Engineer: What surface does this minibinder cover on its target, a bacterial transposase? Here are the sequences.

Target: MMKRFAEGASRIFLACGFTDFRKQIPGLVATVTLNFKLDPYNSSYVFIFCNRRKDSIKVLRYDYNGFVLATKKLLDDMKFQWPRTPDEVKEITFQQVEWLLQGLEIDQKKAHHQVKIDHKNGCF

Starting binder: QPLEEERVFRFNFDPEEVLGLSEEELSRFTRELIAEKGPEAEEWDRLDYEDYEEVEEEERRRRAQ

This is the structural model for those sequences.
Amino acid sequence: MMKRFAEGASRIFLACGFTDFRKQIPGLVATVTLNFKLDPYNSSYVFIFCNRRKDSIKVLRYDYNGFVLATKKLLDDMKFQWPRTPDEVKEITFQQVEWLLQGLEIDQKKAHHQVKIDHKNGCF
Amino acid sequence: QPLEEERVFRFNFDPEEVLGLSEEELSRFTRELIAEKGPEAEEWDRLDYEDYEEVEEEERRRRAQ
């Protein structure tokens, strides 16, 4: 489910550091606008946040009919490997979202071998 | 019991309604919006508060050492 929201986006923005999830969706929208200086109305943008415990993420996207908030919570003390740079937004690729969802860090040095980065085929 | 849970909620509001609000006004707007969505949204909202409070409590215990 979350993978599909990110797959359809033209630009994916990750909020580095931890987000106070008590702010909920209106607070997340205000954060995007006021702190990140990005347009939350752009339906091609996806914004991703992680809570302080690192066991939950929220994905925010506007789809013309409202704001969609997809939330994922890990159980059994599992954690996301979230970038720790506070108060920073980072544009990431769909591949980096896939790594996050698998419990990996967004910077995977061995992932430079995508054998399909040739001139005639696009790949994910 | 599953190892992970996912939920999707849709909220209809105009971002311009929230950009000028104080923190207190934004909290009130948010609580009303979630209440209108129903008990499942309220439960997930409550979990976010509980998770935050657990971190704060752990921090207080560490500082008391």

Analyst: It covers an exposed strand edge, a neighboring helix and loops bearing arginines. The binder's strand pairs with that edge, its first two helices lie against the target helix, and its third reaches the loops. All structures and outcomes here are model predictions, so experiments might show something different.

Engineer: How does the first round, V8F/L26S, compare with the start?

Analyst: It ranks lower. The binder's V8, on the strand, rests against target M1 and A70, while its L26, in the second helix, covers target P26. The variant has no reliable modelled placement. Phenylalanine may crowd the strand, or serine may give up useful nonpolar contact, but the effects can't be separated.

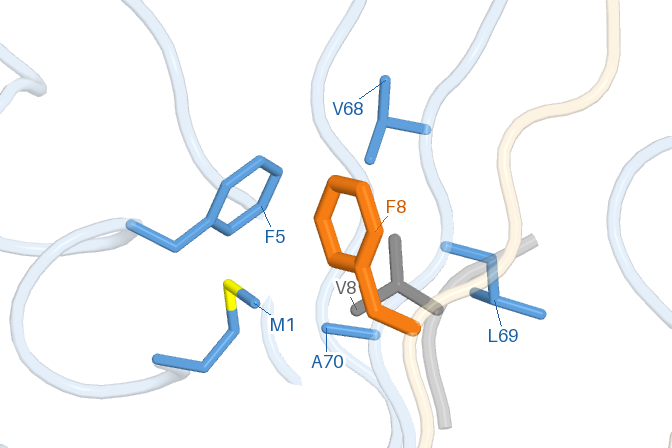
V8F is shown with the old side chain in gray, the new in orange, and target M1, F5, V68, L69 and A70 in blue. Throughout, dashed lines are the polar contacts of just the one model drawn; the text counts only contacts that most of the models share.

Engineer: What about L33Y alone?

Analyst: That is computed to be unfavorable, so the start remains the running best. The binder's L33, in the second helix, also leans on target P26. A larger, more polar ring may fit poorly there, though the complex is too uncertain to show it.

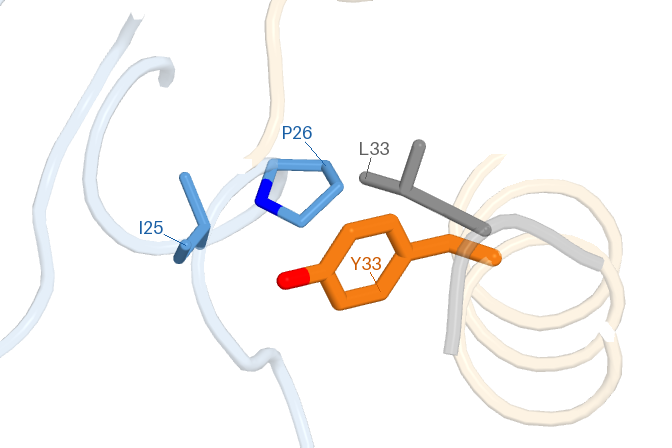
L33Y is shown beside target I25 and P26.

Engineer: And E4S/I34M?

Analyst: This pair ranks higher and becomes the running best. On the strand, serine keeps glutamate's contact with target K72 and L74 but drops the salt bridge to K72. In the second helix, methionine meets target Q24 as isoleucine does. Elsewhere, binder R31 gains a hydrogen bond to the backbone of target R22, while salt bridges from binder D51 to target K73 and binder E53 to target R22 disappear. The helices may settle better, but neither change can be credited alone.

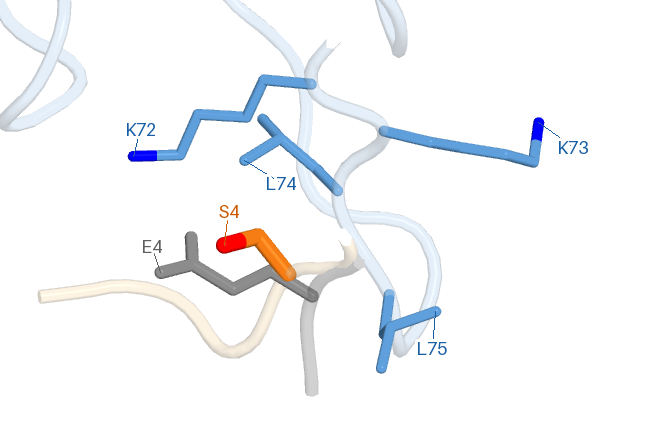
E4S is shown with target K72, K73, L74 and L75.

Engineer: With those carried forward, what does E6F/L33Y do?

Analyst: It is predicted to bind worse. Phenylalanine on the strand trades a salt bridge with target K72 for broader packing that adds target M2, I57, A70 and T71. Tyrosine still touches target P26. However, binder L3 loses its backbone hydrogen bond to target L75, and binder S4 leaves target K72 and L74, suggesting that the end of the strand lifts away.

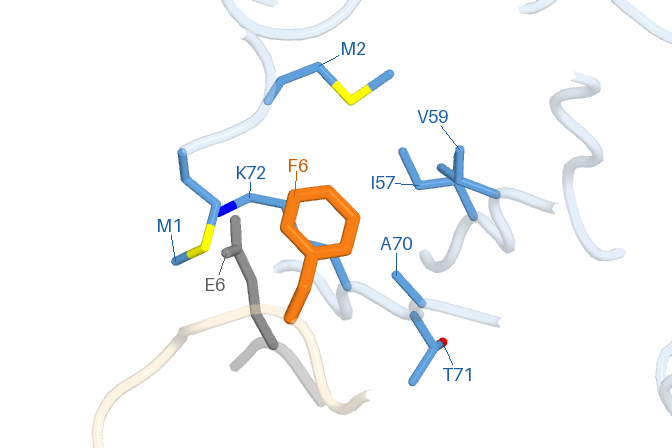
E6F is shown among target M1, M2, I57, A70, T71 and K72.

Engineer: How does V18I/E58K fare?

Analyst: It ranks about the same and isn't kept. In the first helix, isoleucine turns a glancing touch on target P26 into packing against P26 and V29. In the third, lysine forfeits glutamate's salt bridge to target R53, while the bridges from binder D51 and E53 return. Gains and losses may cancel.

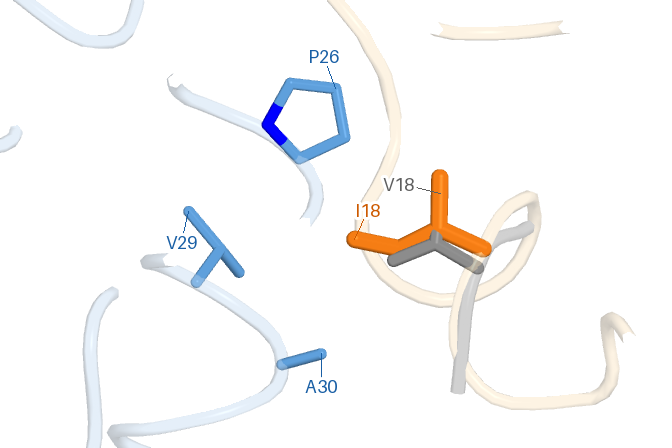
V18I is shown near target P26, V29 and A30.

Engineer: What happens with P15A/Y49R?

Analyst: By the model, it is far more likely to bind, and both changes carry forward. Proline in the first helix contacts target V29, Y41 and F67. Alanine retains only Y41, but adds a hydrogen bond to it from the binder's backbone, plausibly because alanine has the amide hydrogen that proline lacks. In the third helix, arginine takes over tyrosine's contact with target R22. The new bond is an appealing explanation, but either change could be responsible.

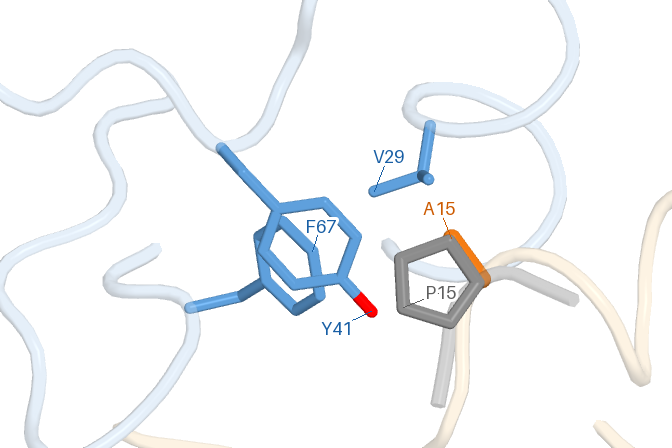
P15A is shown with target V29, Y41 and F67.

Engineer: Where does F9E/R31Q rank?

Analyst: Far lower. Binder position 9 keeps its backbone pairing with target L69, but glutamine in the second helix loses arginine's hydrogen bond to the backbone of target R22. Some packing against target R22, Q24 and A30 also goes, despite new polar contacts with target K23. The cost could lie in those losses, or in replacing an aromatic strand residue with a charge.

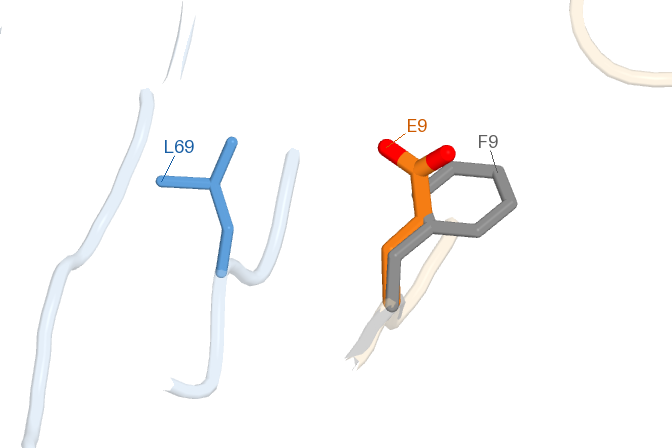
F9E is shown next to target L69.

Engineer: And D51E/E56D, both in the third helix?

Analyst: The result is computed to be unfavorable. The longer binder E51 moves its salt bridge from target R53 to R52 and hydrogen-bonds along that loop. The shorter D56 switches from target R52 to R22. Binder E54 also loses its bridge to target R53, and binder V55 its contact with target R52. With charge unchanged, the reach of each acid seems to matter.

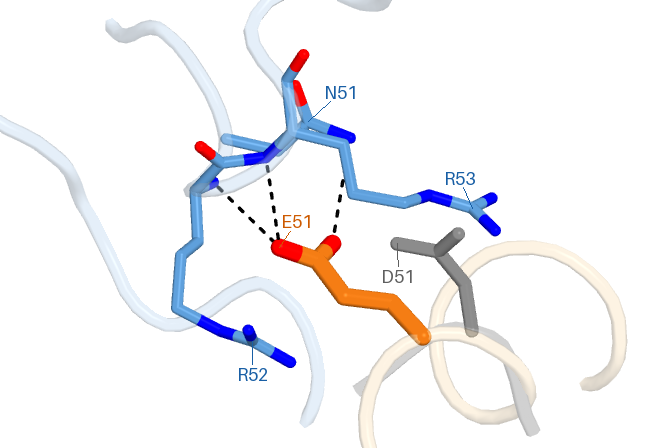
D51E is shown with target N51, R52 and R53.

Engineer: What does R7L do on the strand?

Analyst: Predicted binding is far worse. The binder's R7 pairs with target T71 through the backbone, which leucine could do in principle, yet the model finds no convincing arrangement for the variant. The contacts don't explain this drop.

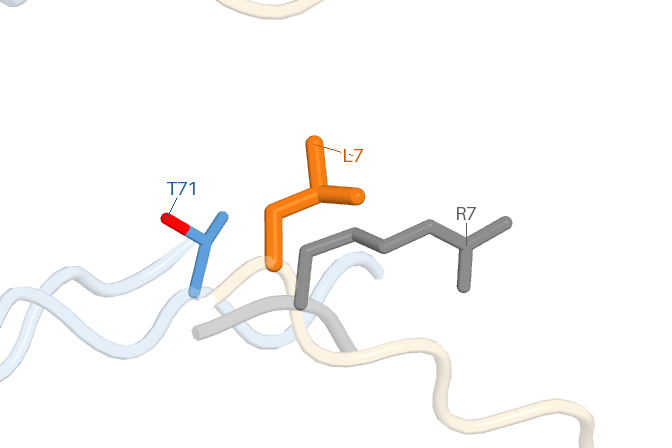
R7L is shown beside target T71.

Engineer: How about W44Q?

Analyst: It ranks higher, giving a new running best. Tryptophan in the third helix lies against target T71, whereas glutamine only grazes T71 and Q24. Binder D45 and D51 lose some packing, but D51 also escapes the nearby negative charge of target D55. Relief from bulk or repulsion may outweigh the lost contact.

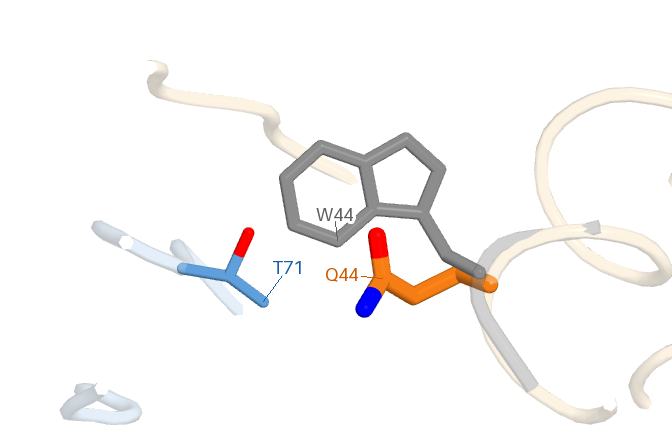
W44Q is shown with target T71.

Engineer: Building on that, what comes of V18L/Q44S?

Analyst: The model makes it less likely to bind, so binder V18 and Q44 stay. Leucine sits more firmly on target P26, and serine keeps just a faint touch on target Q24. Packing grows at target F5, F67 and Q24, while binder L19 loses target A30. These contacts give no clear reason for the decline.

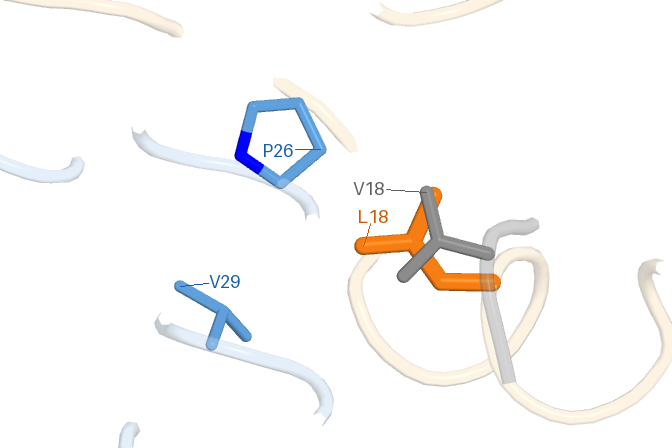
V18L is shown near target P26 and V29.

Engineer: What is the outcome for E6M/D48L?

Analyst: It is computed to be strongly unfavorable, with no dependable bound structure. In the running best, binder E6 bridges to target K72. Binder D48, in the third helix, touches target F21, hydrogen-bonds to Q24 and forms a salt bridge with K58. Nonpolar replacements can't supply those polar interactions, which may explain the fall.

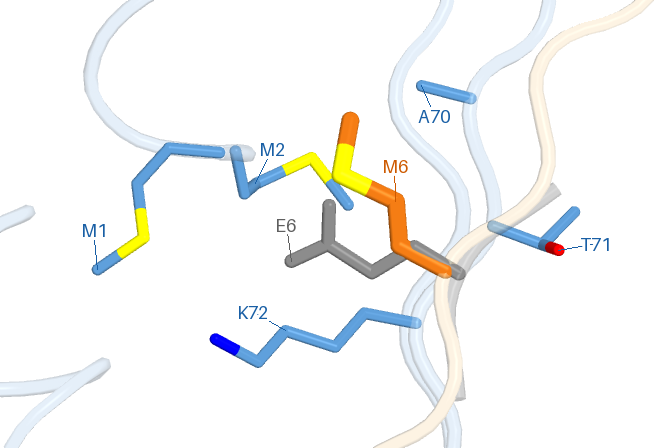
E6M is shown with target M1, M2, A70, T71 and K72.

Engineer: And with a different partner, E6M/V55Y?

Analyst: That ranks lower. Methionine reaches target M1 and M2 at the expense of the K72 salt bridge. Tyrosine in the third helix lies against target R52 and R53, like valine, but binder E54 loses its bridge to R53. The smaller penalty hints that D48L does much of the damage in the previous round, though neither round isolates it.

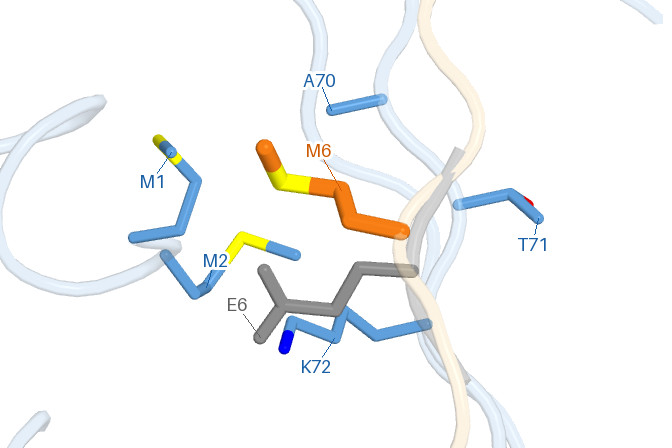
E6M is shown amid target M1, M2, A70, T71 and K72.

Engineer: How does E54F do by itself?

Analyst: It is expected to bind worse. The ring, on the third helix, rests against target R53 in place of a salt bridge, and binder E58 loses its bridge to the same arginine. Opposite charge apparently suits this spot better than aromatic contact.

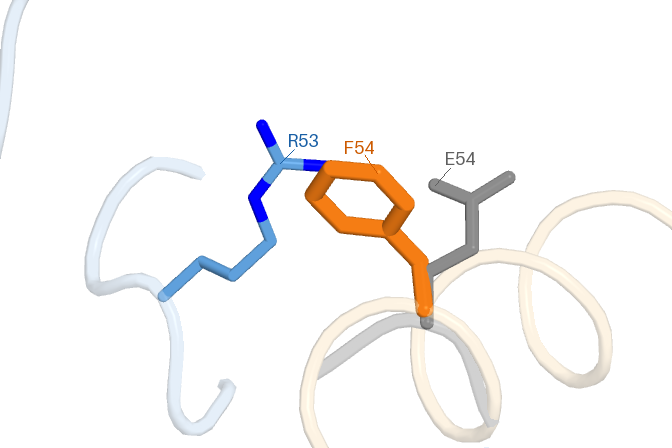
E54F is shown beside target R53.

Engineer: What about F13W/E53D?

Analyst: It ranks much lower. In the loop after the binder's strand, tryptophan meets the same target residues as phenylalanine: I25, P26, V29 and F67. Neither acid at binder position 53 holds a lasting target contact, and binder E58 loses its bridge to target R53. Tryptophan may be too large for the patch, or aspartate may weaken the third helix; the contacts don't settle it.

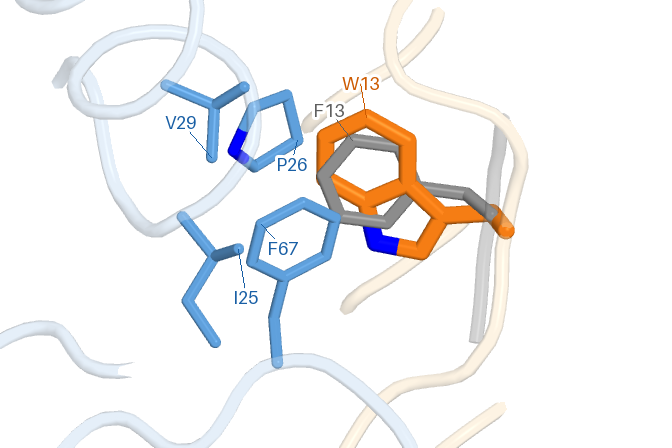
F13W is shown among target I25, P26, V29 and F67.

Engineer: What does D48Y give?

Analyst: A design far less likely to bind, by the model. Tyrosine leans on target Q24 but loses aspartate's hydrogen bond there, along with its F21 contact and K58 salt bridge. Binder D51 takes over the latter two, while binder R31 and R49 let go of target R22 and binder D45 loses its hydrogen bond to target Q24. This suggests that the small acid helps position the surrounding helices.

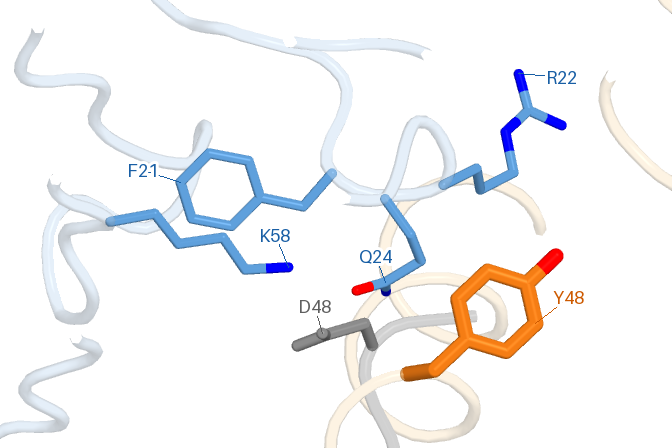
D48Y is shown with target F21, R22, Q24 and K58.

Engineer: And D14P/D48M?

Analyst: It is predicted to bind far worse, and its position on the target is uncertain. The binder's D14, in a loop, only brushes target Y41, though proline could distort the backbone there. Methionine removes the acid facing target Q24 and K58, a likely cost given that every variant replacing binder D48 falls sharply.

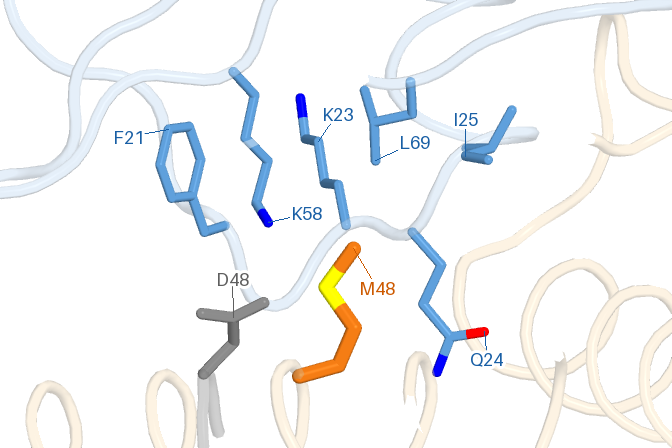
D48M is shown near target F21, Q24, I25, K58 and L69.

Engineer: Which design ranks highest overall?

Analyst: The one carrying E4S/P15A/I34M/W44Q/Y49R, which ranks far above the start and has a confidently predicted interface.

Its sequence is: QPLSEERVFRFNFDAEEVLGLSEEELSRFTRELMAEKGPEAEEQDRLDREDYEEVEEEERRRRAQ

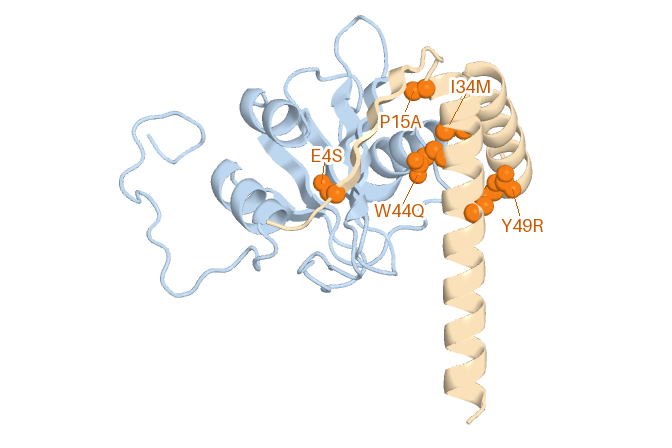
The whole complex is shown with the target in pale blue, the binder in pale orange and the side chains that differ from the start as orange spheres.

Engineer: So what does this target want from a binder?

Analyst: The predictions favor a strand whose backbone, at binder positions 3, 5, 7, 9 and 11, pairs with target L75, K73, T71, L69 and F67. Side chains still matter there: arginine is strongly preferred to leucine at 7, and the higher-ranked designs keep E6, facing target K72, along with V8 and F9, although that evidence comes from paired changes.

Over the target helix, they favor nonpolar cover from binder F13, L19, L26, F29 and L33. The best design also has serine at 4, methionine at 34, arginine at 49 and an alanine at 15 whose backbone bonds to target Y41, each introduced as part of a pair.

On the binder's third helix, the clearest preference is for aspartate at 48, meeting target Q24 and K58. Glutamine is favored over tryptophan at 44, and acids of suitable reach at 51, 54 and 56 face target R52 and R53. The predictions argue against trading those acids for hydrophobic groups, or enlarging a side chain just to add contact, since several variants that touch more of the target rank lower.